Designing a minibinder for 1,4-dihydroxy-6-naphthoate synthase

A loop phenylalanine, set among several acidic side chains, marks the binding site on this target, 1,4-dihydroxy-6-naphthoate synthase from Eubacteriales. The starting binder has 87 residues and lays its fifth helix across the site. All structures and binding effects here are computed, so experiments might show something different.

Target sequence: MYDDLYCKVFVDTDMDYEKLFALLINCIDGKKEAVNYIITEWCDISVQKNKEYNVEQYLLDSTDFLYWKYYLDIEPHNIEESQYIKNIANLLSCLKGCCKGVIIACDFEDEVNGMM

Starting binder, which serves as the first lead: SRRTLLEGRATADAFGEDPDENARPLLRLVADPEFQGNFSERSVSDRKSLAGQARAVAGSDPRLTRRILNLLKAYLRNRIGVALAAL

Structure prediction before any mutation:
Amino acid sequence: MYDDLYCKVFVDTDMDYEKLFALLINCIDGKKEAVNYIITEWCDISVQKNKEYNVEQYLLDSTDFLYWKYYLDIEPHNIEESQYIKNIANLLSCLKGCCKGVIIACDFEDEVNGMM
Amino acid sequence: SRRTLLEGRATADAFGEDPDENARPLLRLVADPEFQGNFSERSVSDRKSLAGQARAVAGSDPRLTRRILNLLKAYLRNRIGVALAAL
């Protein structure tokens, strides 16, 4: 169906990095694999501080997600496409329960948004 | 193992395959109200022009082009409510 299942997820939160990392592990029942990495049976997540974060730009317009503190890079492994997309939607729902904002950029955005 | 792949991927994202940085000039363009007023999501010409600009920013790398286009789609959808059917 889709040629690239990679997605980038921007996260708006007041949490520090370590707290966000712990939240992600709880949301997907993951394991810390390295300093900035979480692995599960079905995906890998890179948790990054957004180097473009700019507090002045954020205060001017907190909806401009290019200036949010964090983003995630997510790729699937060992999972069927439709189940992966469902799992991504569930992850976003979990994050939205604890964060001020969550925005996804991927080829399957319409399918994820339709499940939420 | 997946650890080695993840570490390699994070390093690449940190050092220049980050579509956010490469896409910033285009994101500022599509954030302009004049662009938004003139852009038609149903126009083949408008969609091809935006895709061409993304390809130019990506140095013709098709993976990076697709990821830049996904950022542009997310930006338009979430800031101005425009749904892009295809780019």

1. How does the R63K design compare with the starting binder in affinity? It is predicted to outperform it. On binder helix 5, Arg63 only grazes the target's Asp4, whereas lysine settles against it as the binder shifts. The shorter side chain may fit better while keeping a positive charge near the acid. This design becomes the current lead.

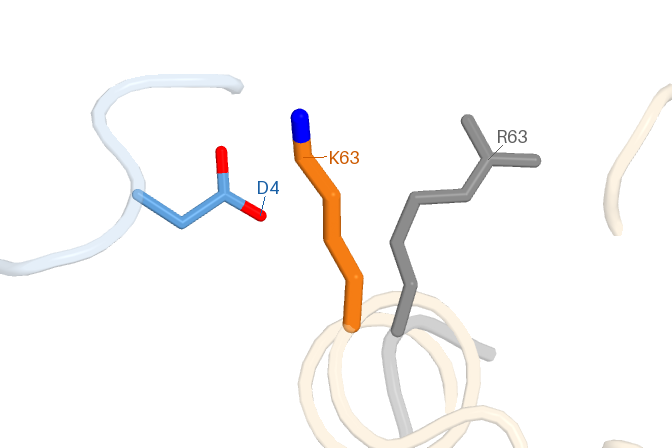
R63K beside target Asp4, with the old side chain gray, the new one orange and the target blue. Throughout, dashed lines are the polar contacts of just the one model drawn; the text follows the consensus of the predictions, so the two can differ.

2. Is A12V expected to raise or lower affinity? It is expected to do neither. Both alanine and valine at this helix 1 position lack a lasting target contact. The binder moves and its Arg77 stops resting against the target's Glu109, at no apparent cost. Ala12 stays.

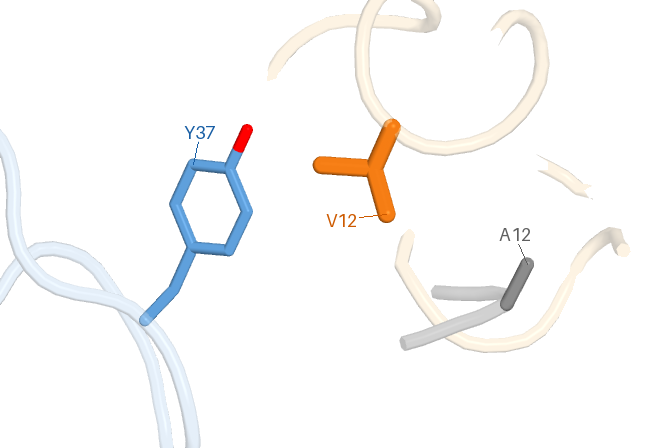
A12V near target Tyr37, with the old binder laid onto the new pose.

3. Does binding get worse or better with N70Q? Most likely neither, by prediction. Asn70 on helix 5 lies against the target's Ala105, Cys106 and Asp107 and hydrogen-bonds to Asp107. The longer glutamine gives up Ala105 but keeps the rest as the binder adjusts, suggesting that either amide can serve. Asn70 stays.

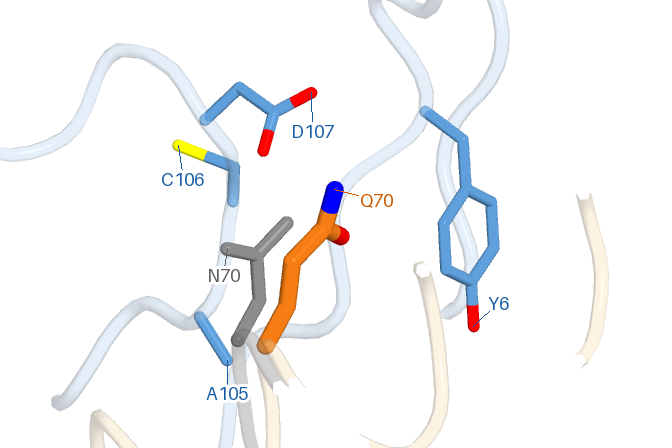
N70Q with target Tyr6, Ala105, Cys106 and Asp107.

4. How does L6F measure up to the current lead? Its predicted affinity is a close match. Leu6 on helix 1 touches the target's Glu33 and Tyr37, while phenylalanine touches Tyr37 and Asp44. The ring seems merely to trade one neighbor for another, and is not kept.

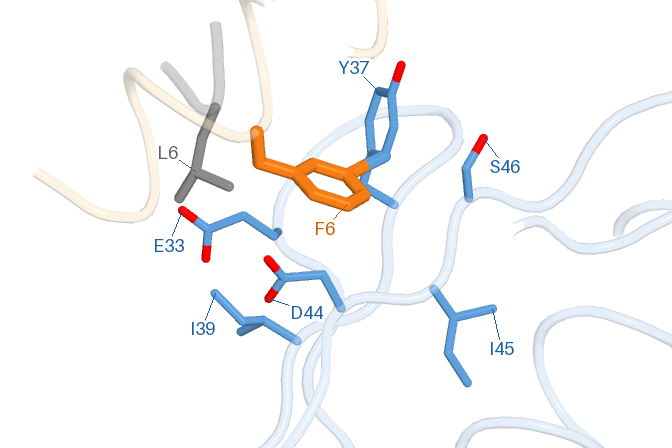
L6F among target residues including Glu33, Tyr37 and Asp44.

5. Should E17Y enhance or reduce affinity? Neither effect is expected. Glu17 on helix 1 only brushes the target's Gln48, and tyrosine finds no regular partner, so little appears to be at stake. The current lead stands.

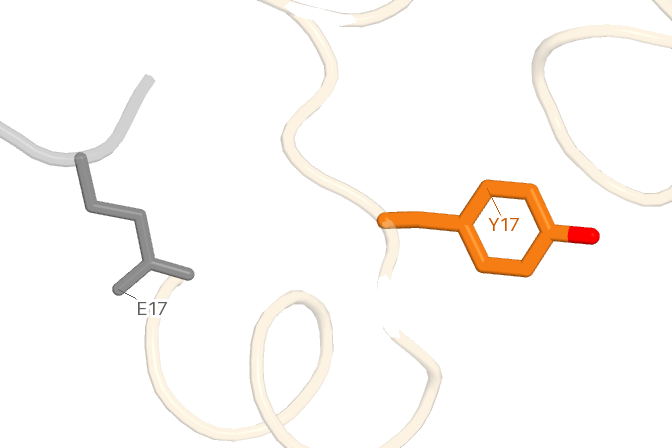
E17Y, with the old binder laid onto the new pose and no target residue close enough to draw.

6. Does L71Y weaken or strengthen binding? The prediction is that it probably does neither. Leu71 on helix 5 sits against the target's Lys8 and Phe10. Tyrosine keeps both and reaches Phe65, while elsewhere the binder picks up target Lys51 and its Asp20 leaves Lys8. The added contacts bring no clear advantage, and Leu71 stays.

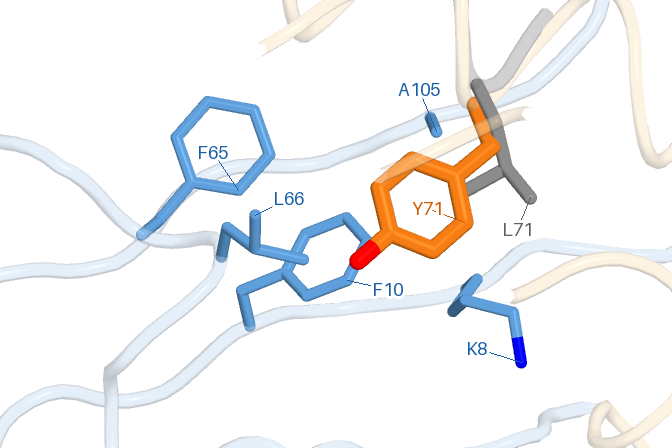
L71Y with target Lys8, Phe10, Phe65, Leu66 and Ala105.

7. Where does R67M stand against the current lead? It falls far short in predicted affinity. Arg67 on helix 5 forms salt bridges with the target's Asp4 and Glu75 and leans on Tyr6. With methionine, the binder cannot be placed reliably, plausibly because an uncharged chain cannot pair with those acids. Arg67 stays.

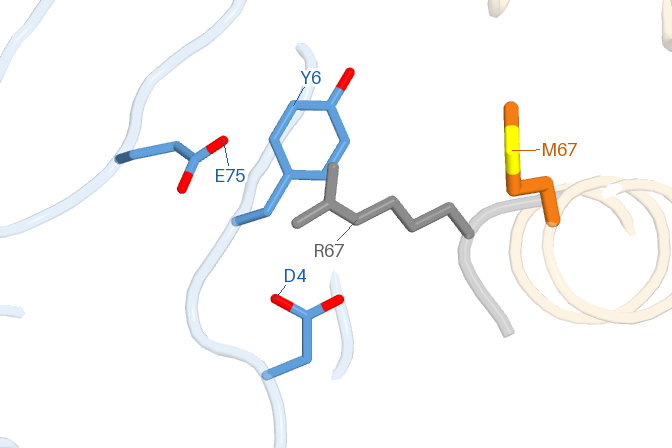
R67M laid onto the earlier design's pose, with target Asp4, Tyr6 and Glu75.

8. Is R47M expected to enhance affinity or reduce it? It is expected to enhance it greatly. Neither residue at this helix 4 position holds a target contact, but the binder repositions. Its Arg42 gains hydrogen bonds to the target's Gln57 and a salt bridge to Asp64, while its Asp20 and Glu21 lose salt bridges to target Lys8 and Lys51. The benefit therefore seems indirect, perhaps through the way helix 4 sits. R47M joins R63K in the current lead.

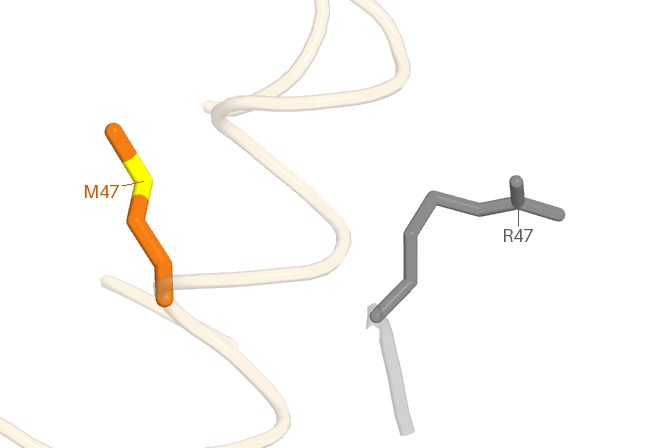
R47M, with the old binder laid onto the new pose and no target residue within drawing range.

9. Is binding worse or better with R42H? Much worse, according to the prediction. Arg42 on helix 4 engages the target's Gln57, Asp64 and Tyr67, and histidine holds none of them, probably because it is shorter and mostly uncharged. The binder shifts, and its Asp46 also loses target Leu66 and Tyr67. Arg42 stays.

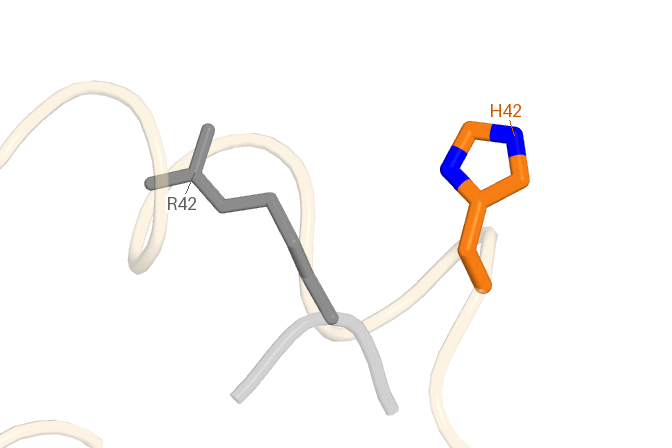
R42H, with the old binder overlaid on the new pose and no target residue near enough to show.

10. How does R79F compare with the current lead? Its computed affinity falls well below it. Arg79 on helix 5 forms a salt bridge with the target's Asp61, hydrogen-bonds to the side chain and backbone of Thr63, and rests against Asp64. Phenylalanine offers neither charge nor hydrogen-bond donors, which may explain the large loss and why no dependable bound arrangement emerges. Arg79 stays.

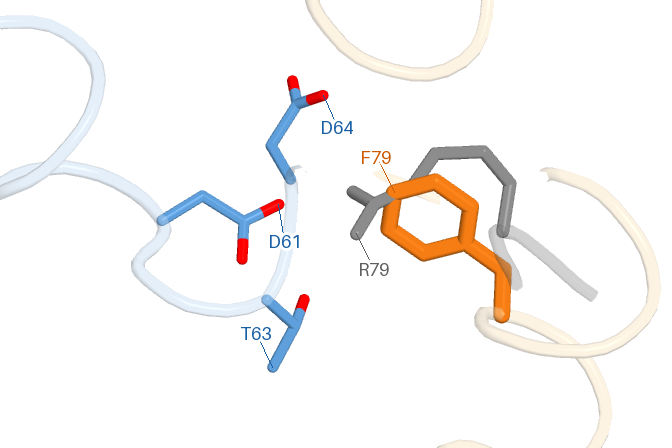
R79F with target Asp61, Thr63 and Asp64.

11. Should N70I raise or lower affinity? It is expected to lower it sharply. Isoleucine keeps this helix 5 position against the target's Cys106 and Asp107 and adds Tyr6 and Ala105, but the hydrogen bond to Asp107 disappears and the binder shifts. Since glutamine keeps that bond and is tolerated, the bond seems to matter more than extra nonpolar contact. Asn70 stays.

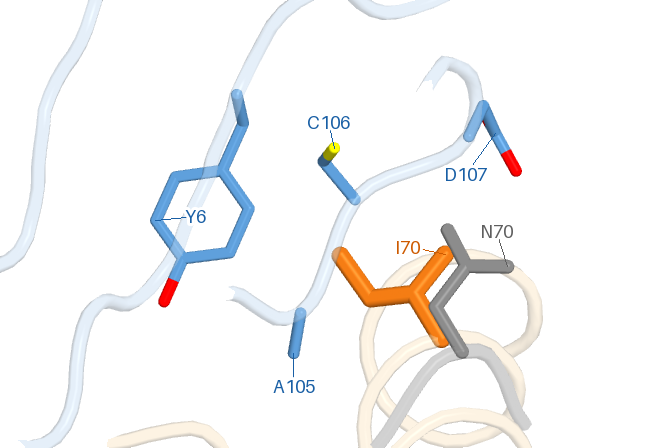
N70I with target Tyr6, Ala105, Cys106 and Asp107.

12. Does binding get worse or better with R42A? Most likely far worse, as modelled. Alanine on helix 4 loses the arginine's contacts with the target's Gln57, Asp64 and Tyr67. Binder Asp20 regains target Lys8, apparently without making up the difference. A small residue faring as poorly as histidine points to the missing arginine rather than crowding. The current lead stands.

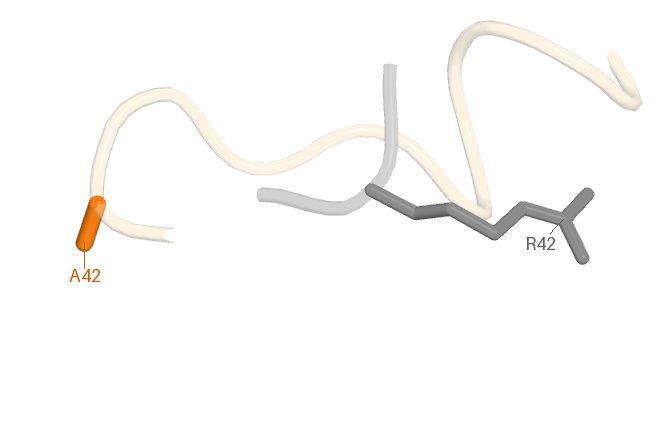
R42A, with the old binder laid onto the new pose and no target residue close enough to draw.

13. How does F35Y fare against the current lead? It is predicted to fall far short. Neither ring at this helix 3 position has a lasting target contact, yet the binder moves and its Arg42 lets go of the target's Gln57 and Asp64. The added hydroxyl may disturb the internal packing that positions helix 4. Phe35 stays.

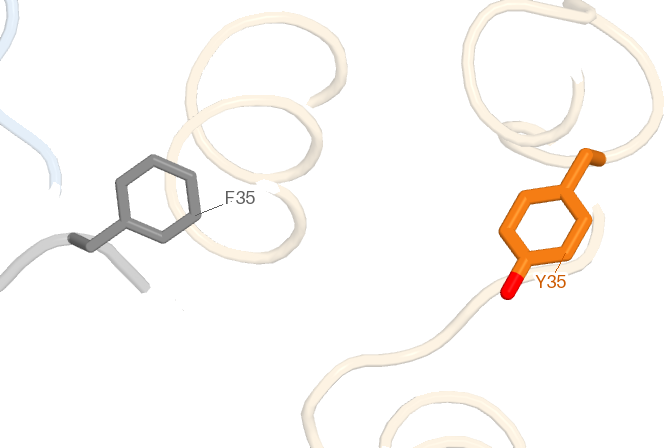
F35Y, with the old binder overlaid on the new pose and no target residue within drawing range.

14. Is D46S expected to enhance or reduce affinity? Little change is expected either way. Asp46 on helix 4 touches the target's Leu66 and hydrogen-bonds to Tyr67, but lies near the like-charged Asp64. Serine removes that charge and only skims Leu66 and Tyr67, so relief and loss may cancel. Asp46 stays.

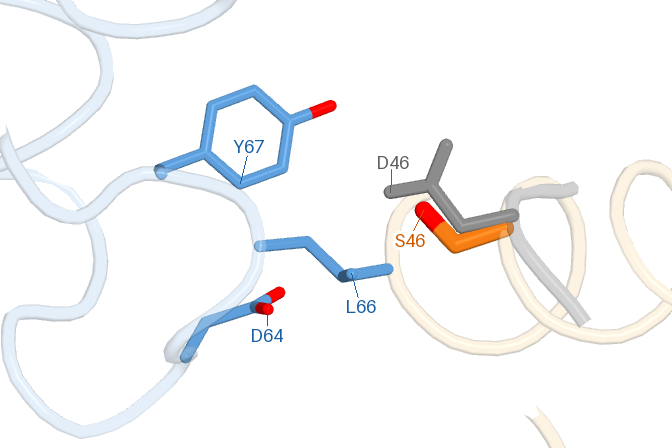
D46S with target Asp64, Leu66 and Tyr67.

15. Does R24E make binding worse or better? Most likely better, by prediction. Arg24 on helix 2 pairs with the target's Glu52 in the starting design but has no regular target partner in the current lead, and glutamate finds none either. Binder Arg66 and Arg77 lose some packing against target Asp107 and Glu109, so the contacts do not explain the gain. R24E is carried forward.

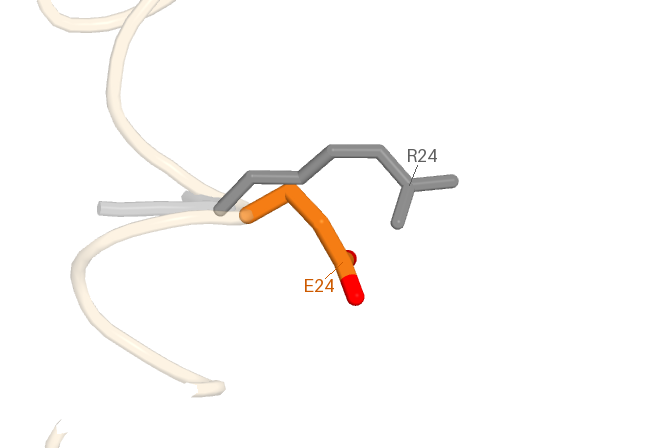
R24E, with no target residue near enough to show.

16. How does R42M compare with the current lead? Its predicted affinity falls far short. Methionine is long and flexible, yet it keeps none of this helix 4 arginine's contacts with the target's Gln57, Asp64 and Tyr67, and the binder shifts. Taken with histidine and alanine, this suggests that the position needs arginine's charged, hydrogen-bonding tip as well as its reach. Arg42 stays.

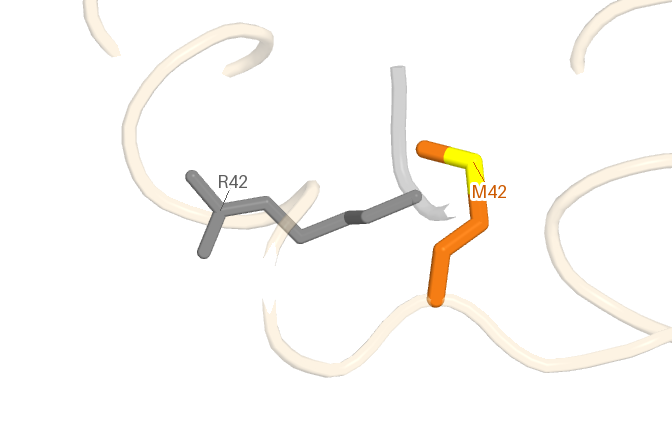
R42M, with the old binder laid onto the new pose and no target residue close enough to draw.

The best design carries the mutations R24E, R47M and R63K, and is predicted to bind far better than the start, with a confidently modelled interface.

Final sequence: SRRTLLEGRATADAFGEDPDENAEPLLRLVADPEFQGNFSERSVSDMKSLAGQARAVAGSDPKLTRRILNLLKAYLRNRIGVALAAL

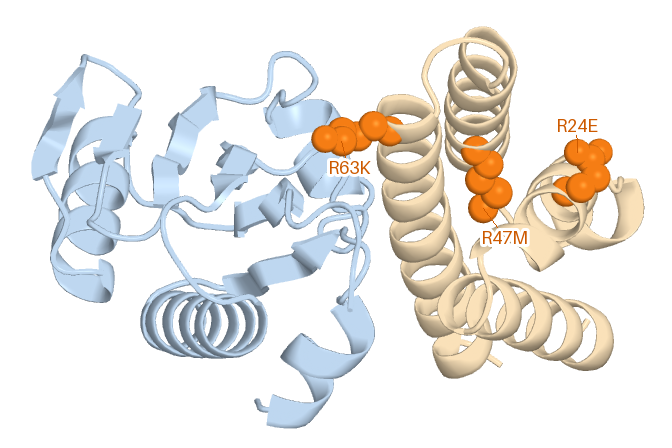
The final complex, with the target pale blue, the binder pale orange and the side chains that differ from the start as orange spheres.

The predictions favor a binder that meets this target's acids with positive charges and hydrogen-bond donors from helices 4 and 5. They favor arginine at binder position 42 for the target's Gln57 and Asp64, at 67 for Asp4 and Glu75, and at 79 for Asp61 and Thr63. Position 70 does best with an amide that can bond to target Asp107, and lysine is preferred to arginine at 63. Binder Leu71, Ala74 and Tyr75 cover the nonpolar patch around target Phe65, while binder Arg66, Lys73 and Arg77 meet the acids Asp107, Glu109 and Asp110. Of these six positions only 71 is varied, and tyrosine does about as well as leucine.

Away from the interface, the predictions favor Met47, Glu24 and Phe35 in the binder, while the mutations tried on helix 1 make little difference. They argue against replacing Arg42, Arg67 or Arg79 with uncharged residues, trading the hydrogen bond at position 70 for nonpolar contact, or making changes elsewhere that draw Arg42 away from the target.